# Fitting a minibinder to a DUF3303 protein

A phenylalanine sits on a loop of the target, just past the end of a strand, where its aromatic ring offers a binder a nonpolar surface to pack against. The rest of the site takes in exposed strand backbone and a helical stretch bearing aspartates. The target is a DUF3303 domain-containing protein from Rhodospirillales.

Target sequence: MKNYIATHSFFSEKLKADCFEAIGSMSEGEIASSMTGERAICQMTWHDGGIGMEMVCWWKAESPDAIIDQLGDMNSFFTTESKELDQTIDFNAMRG

Starting minibinder, 63 residues: SEEERYQAGMRLLRPMFQEVVRTGSPEALEEFKRVYRQMYDEVENEVHKLQLELALAALEAEL

Predicted complex (target, then binder):
Amino acid sequence: MKNYIATHSFFSEKLKADCFEAIGSMSEGEIASSMTGERAICQMTWHDGGIGMEMVCWWKAESPDAIIDQLGDMNSFFTTESKELDQTIDFNAMRG
Amino acid sequence: SEEERYQAGMRLLRPMFQEVVRTGSPEALEEFKRVYRQMYDEVENEVHKLQLELALAALEAEL
Repeated sequence: MKNYIATHSFFSEKLKADCFEAIGSMSEGEIASSMTGERAICQMTWHDGGIGMEMVCWWKAESPDAIIDQLGDMNSFFTTESKELDQTIDFNAMRG
Repeated sequence: SEEERYQAGMRLLRPMFQEVVRTGSPEALEEFKRVYRQMYDEVENEVHKLQLELALAALEAEL
């Protein structure tokens, strides 16, 4: 699996609102399961609570299209652009 | 590459989606569909095709 930073860009204000409503109706277990697959596993999502039109995710995945495939119906809310980053500097590990 | 063409096309389609919703313009919708069809015919990856289908369906449902 490779590391990706994925940017999800909402199509519209309505679809953004719908997306956050759908997520808010799910349990933590349901959210985690929907973001966990054999080819793509979401590690973290960062968002601003719906103020802007983007969310940013860290994925471990086989490819950008594996991320889109794992997102499934979520793709009706936003597009996803993924960038592979193959180097890591972990400053928390360095701090000890 | 197809990933680069797909992403460039989606960067065009998102604001076009927003323009159609904002205006309700038949001309804006026709232009969205023109770009949609061009992308659909150019991409070979089924995941990309499904994303495009979902985008069009979402736009039509919002109208």

The binder meets the target through helix 1, helix 3 and the loop leading into helix 3. Each round mutates the working design, meaning the best design so far. All structures and binding changes here are computed predictions, not measurements.

## Round 1: L12R

The L12R variant of the binder is predicted to keep its affinity. Position 12 lies in helix 1, and neither leucine nor arginine makes lasting contact with the target, which probably explains why a new charge matters so little. L12 stays.

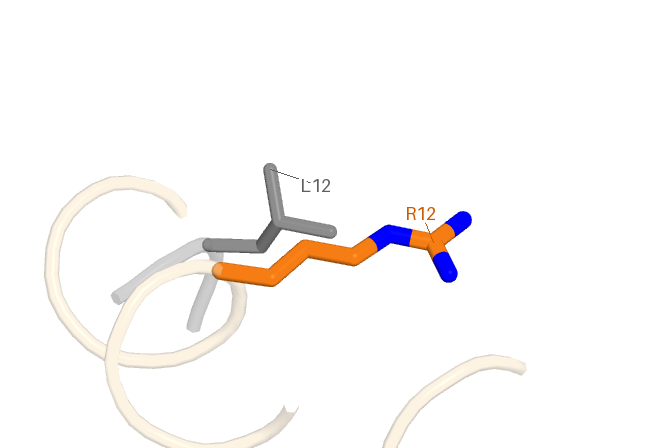
L12R, with the old side chain in gray and the new in orange; target residues, blue in other close-ups, are too distant to be drawn. In every panel, a dashed line is a polar contact in that particular model; the text goes by what most predictions agree on, which may be fewer bonds.

## Round 2: N45M

If you make N45M in this binder, predicted binding goes up. The asparagine, in the loop before helix 3, hydrogen-bonds to target D65. Methionine gives up that bond and packs against D65 instead, while binder A58 gains contact with target L15. The longer side chain may settle more comfortably against the target helix. N45M joins the working design.

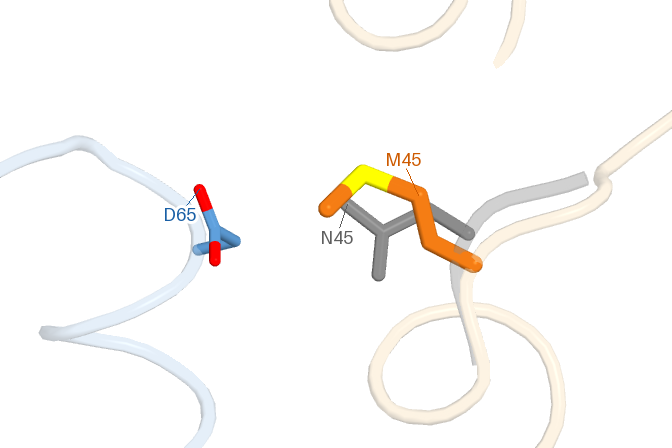
N45M beside target D65.

## Round 3: R14K

In this model, R14K appears to leave the binder far worse at binding the target. R14, in helix 1, lies against target S9, F11 and T79 and hydrogen-bonds to T79. With lysine, the binder cannot be placed reliably on the target. Since both residues are positive, the likely loss is arginine's broad, flat end group and its arrangement of hydrogen-bond donors. R14 is retained.

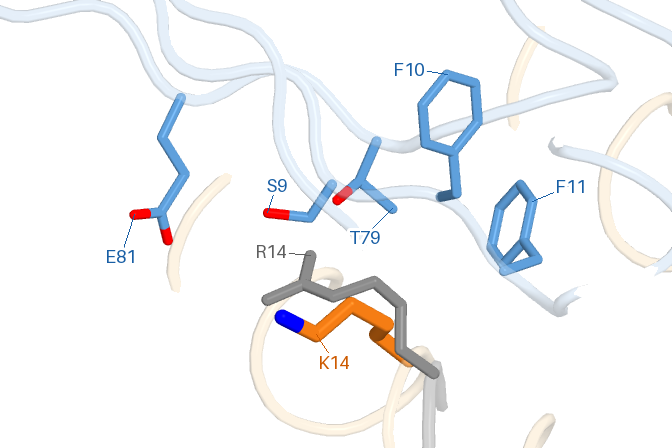
R14K among target S9, F10, F11, T79 and E81.

## Round 4: H48F and A58I

Once H48F and A58I are made, the binder is expected to grip the target far more loosely than the working design does. Both sit in helix 3, where H48 grazes target I68 and A58 rests on target L15. The variant has no dependable bound structure. Added bulk may be responsible, but neither mutation can be blamed alone, and both are dropped.

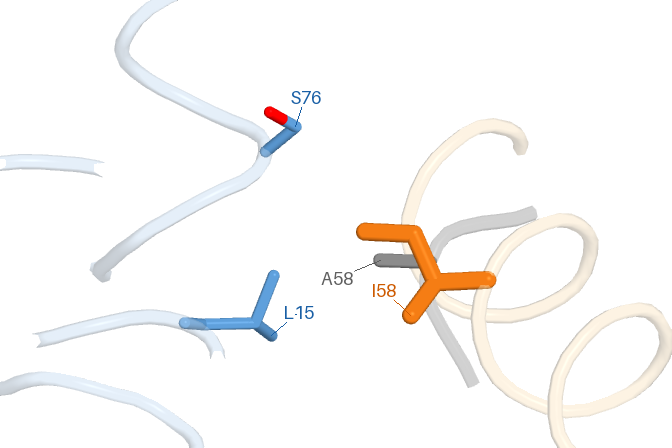
A58I near target L15 and S76, with the variant laid onto the earlier design's pose.

## Round 5: E3R and R11W

E3R and R11W in the binder are expected to lower affinity sharply. In helix 1, E3 touches target P64 and R11 forms a salt bridge with target E81. One mutation reverses a charge, and the other puts in a neutral ring that cannot make that bridge. The predicted complex is too uncertain to show which matters, and neither is kept.

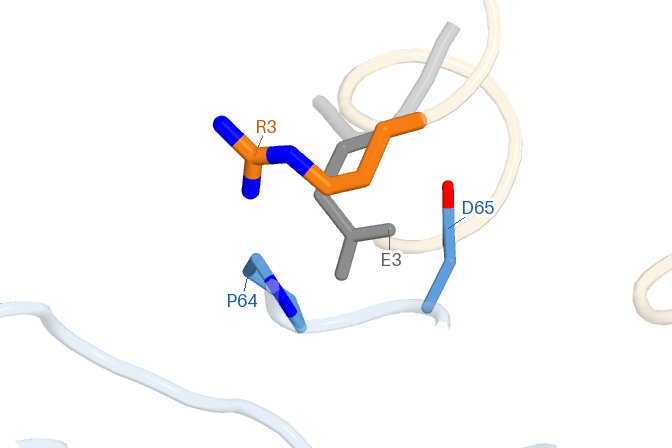
E3R beside target P64 and D65.

## Round 6: A58M

Next is A58M, predicted to bind far more loosely than the working design. Here position 58 changes alone, and no trustworthy docking emerges. Alanine's methyl group already reaches target L15, so the space may be too shallow for methionine. Similar crowding could have contributed in round 4. A58 stays.

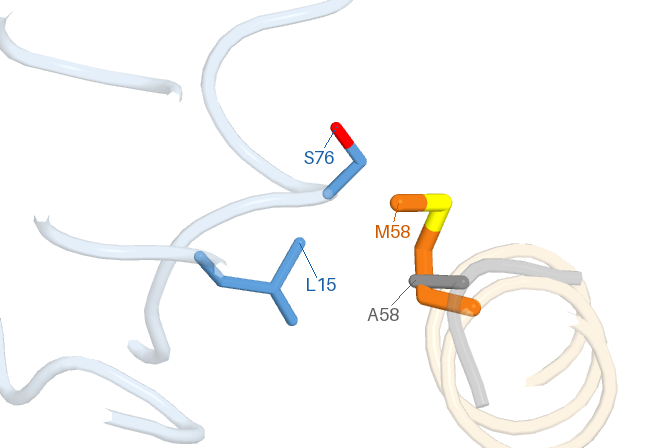
A58M beside target L15 and S76.

## Round 7: V47L

The V47L variant is predicted to lose much of its affinity. V47, early in helix 3, nestles against target D65 and D69, whereas leucine leaves the binder's placement unresolved. Both residues are hydrophobic, but leucine is longer and branches farther from the backbone, which suggests that shape matters here. V47 is retained.

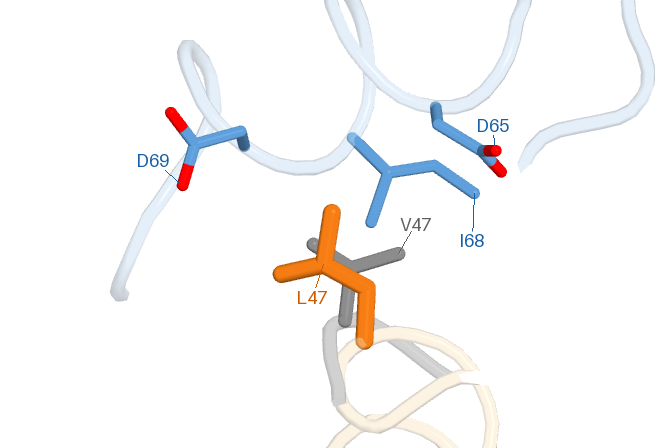
V47L with target D65, I68 and D69.

## Round 8: Q51T and A55V

If you make Q51T and A55V together, predicted binding goes up substantially. In helix 3, T51 still packs against target N75 but lacks glutamine's hydrogen bond to its backbone. V55 meets target F11 as alanine did, with more nonpolar surface to offer the ring.

Contacts shift in helix 1 too. Binder R14 exchanges its hydrogen bond to target T79 for bonds to the backbone of target S9 and F10. Binder Q7 loses its bond to the target's T80 backbone, and binder M10 loses contact with target F11. The two compact, branched residues may seat the binder better, though their contributions cannot be separated. Both are carried forward.

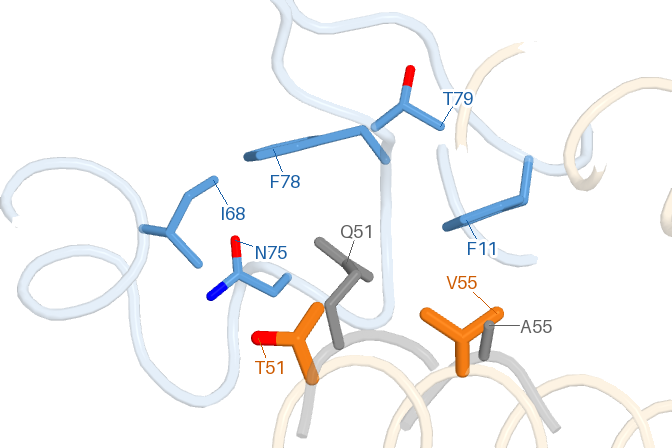
Q51T and A55V with target F11, I68, N75, F78 and T79.

## Round 9: Y6E and M45L

In this model, Y6E with M45L appears to leave the binder much worse at binding. Y6 in helix 1 lies against target I68, and M45 in the loop against target D65. The variant gives no reliable contacts to compare. Replacing an aromatic ring with a charge beside isoleucine is plausibly costly, but branching at position 45 could also hurt. Both mutations are discarded.

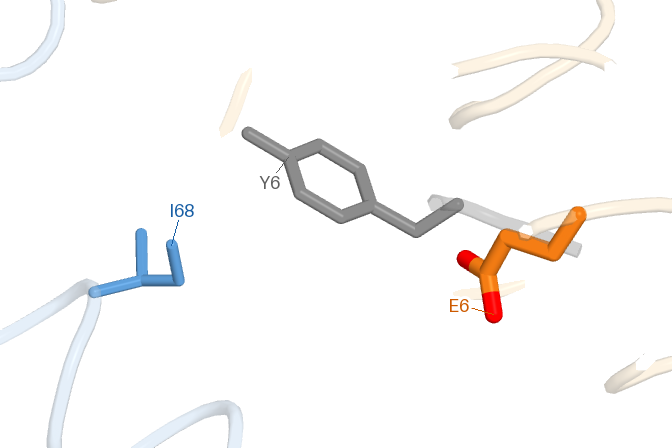
Y6E near target I68, with the variant laid onto the earlier design's pose.

## Round 10: M10Y and L54S

Once M10Y and L54S are made, the modelled grip is far looser than the working design's. M10 in helix 1 packs against target T79, while L54 in helix 3 only brushes target G72, D73 and S76. No convincing complex forms in the prediction. A rigid tyrosine might crowd the interface, or serine might destabilize helix 3, but the cause remains open. Neither is kept.

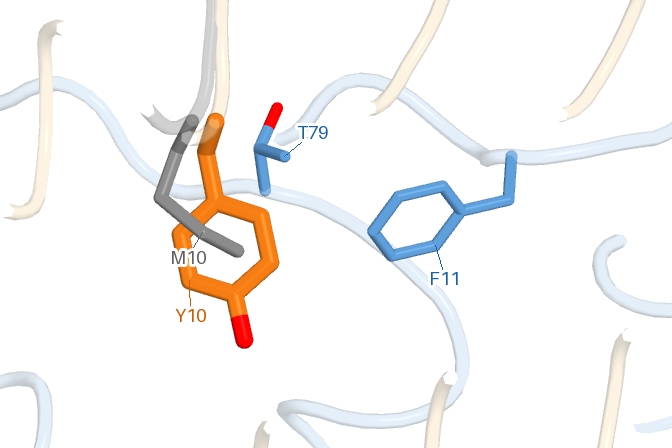
M10Y beside target F11 and T79.

## Round 11: E3D

E3D in the binder is expected to raise affinity. Near the start of helix 1, the shorter aspartate keeps the contact with target P64 and adds a hydrogen bond to the backbone of target D65. Binder Q7 also gains a bond to the backbone of target S82. These bonds seem to outweigh the cost of bringing D3 close to the negative charge of target D65. E3D enters the working design.

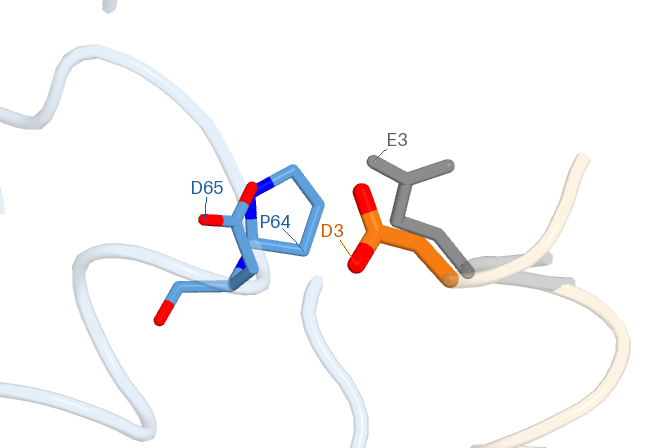
E3D beside target P64 and D65.

## Round 12: M10E

Now consider M10E, predicted to bind far more loosely than the working design. At this stage M10 touches both F11 and T79 on the target. Glutamate keeps T79 and hydrogen-bonds to the target's T80 backbone, but leaves F11. Although binder R11 gains packing against target E81, binder Y6 loses target I68 and binder R14 loses its backbone bonds to target S9 and F10. The new hydrogen bond apparently cannot repay these losses, so M10 stays.

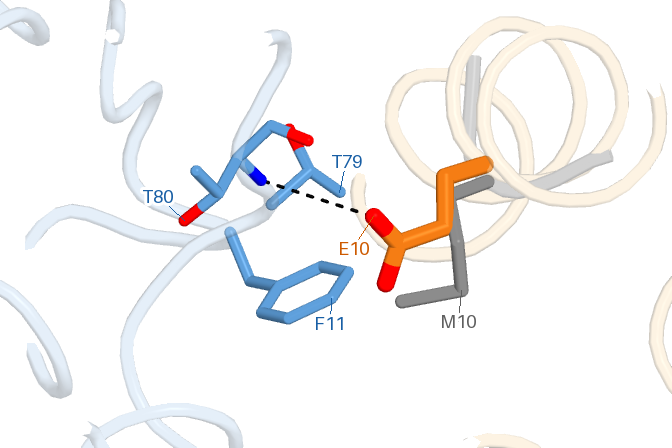
M10E with target F11, T79 and T80.

## Round 13: V47E

The V47E variant suffers a large predicted loss of affinity. Valine now packs against target I68 and D69. Glutamate loses that packing and places its negative charge near D69, making repulsion a likely cause. Some new contacts form elsewhere, but binder Y6 comes off target I68, and binder D3 loses target P64 and its bond to the D65 backbone. V47 is retained.

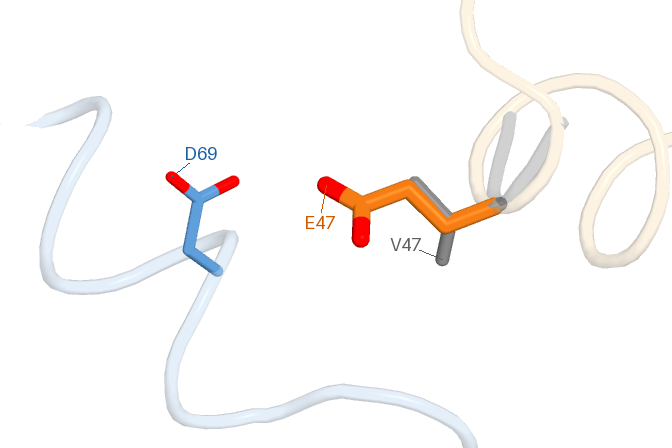
V47E near target D69, with the old binder laid onto the new pose.

## Round 14: M45Q

If you make M45Q, predicted binding stays about where it is. Glutamine packs against target D65 as methionine does. The two have similar reach and both are longer than the original asparagine, so length may count for more than hydrophobicity at this loop position. The working design keeps M45.

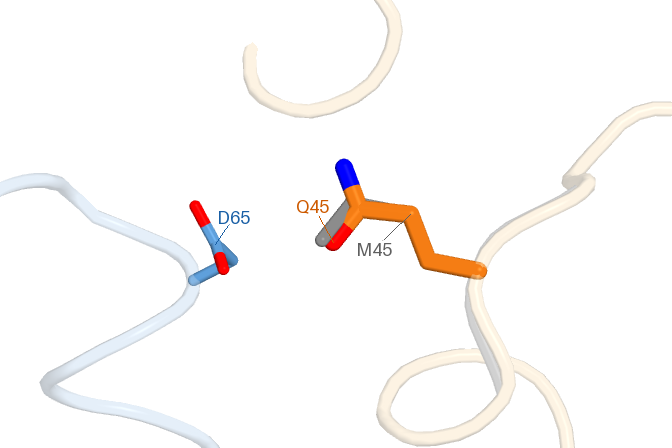
M45Q beside target D65.

## Round 15: Q7H and A58Y

In this model, Q7H with A58Y appears to leave the binder far worse at binding. Q7 in helix 1 touches target E81 and bonds to the S82 backbone, whereas histidine touches target I68 and bonds to the T80 backbone. In helix 3, Y58 reaches target S76 as well as L15.

Binder F17 and L54 gain contacts, but binder D3 loses target P64 and its D65 backbone bond, and binder M45 parts from target D65. The result fits a preference for a small residue at 58, though Q7H may contribute. Both are dropped.

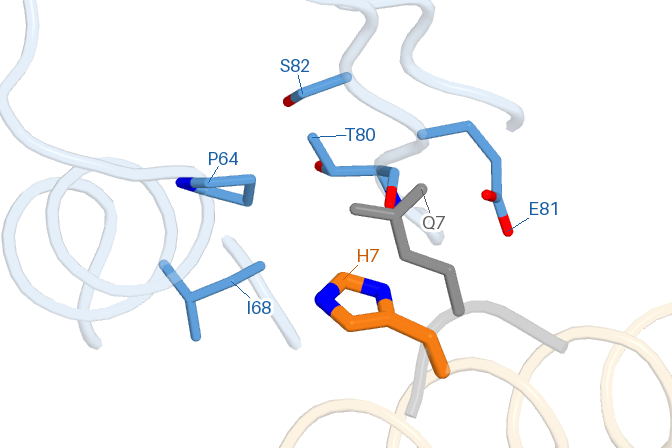
Q7H among target P64, I68, T80, E81 and S82.

## Round 16: R14W

Once R14W is made, the binder is expected to grip about as tightly as the working design does. Tryptophan preserves the backbone bonds to target S9 and F10 and the packing against S9, F11 and T79. It adds packing against target F10, and binder R11 gains packing against target E81. Set beside the lysine result, which comes from an earlier design, this suggests that a large, flat hydrogen-bond donor matters more than positive charge. With no clear gain, R14 stays.

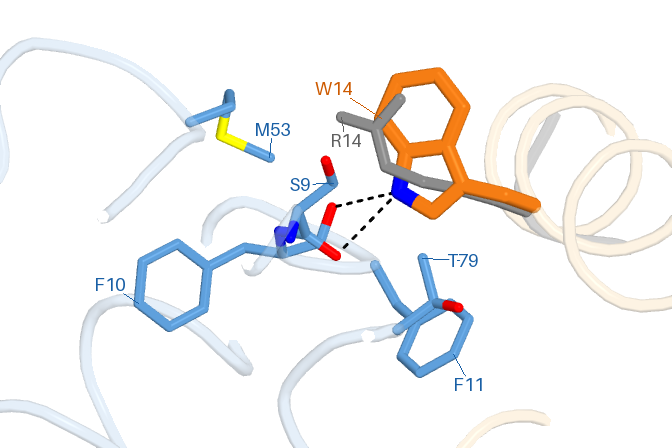
R14W among target S9, F10, F11, M53 and T79.

## The resulting design

The best design is the one reached in round 11, carrying E3D, N45M, Q51T and A55V. It is predicted to bind far better than the start, and its interface is modelled with confidence.

Final sequence: SEDERYQAGMRLLRPMFQEVVRTGSPEALEEFKRVYRQMYDEVEMEVHKLTLELVLAALEAEL

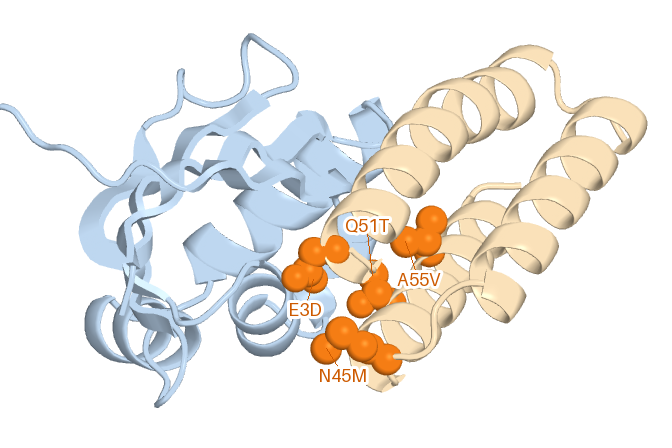
The final complex, with the target in pale blue, the binder in pale orange and the side chains that differ from the start as orange spheres.

## What this target wants from a binder

The predictions favor nonpolar cover for target F11, supplied by binder M10, F17 and V55. The valine's benefit is seen only together with T51, which rests against target N75. Nearby, binder position 14 suits a broad, flat donor, arginine or tryptophan, that reaches the backbone of target S9 and F10.

Along the target's acidic helix, the predictions favor a short aspartate at binder position 3, methionine or glutamine at 45, and a compact valine at 47. Binder Y6 covers target I68, Q7 bonds to the target's S82 backbone, R11 pairs with target E81, and E62 bonds to target S12, although no round isolates the worth of these contacts.

The binder changes to avoid, by these predictions, are glutamate at 10 or 47, lysine at 14, leucine at 47, and bulky replacements for A58. Shape often seems a better guide here than chemical class, since even conservative swaps can bring large predicted losses.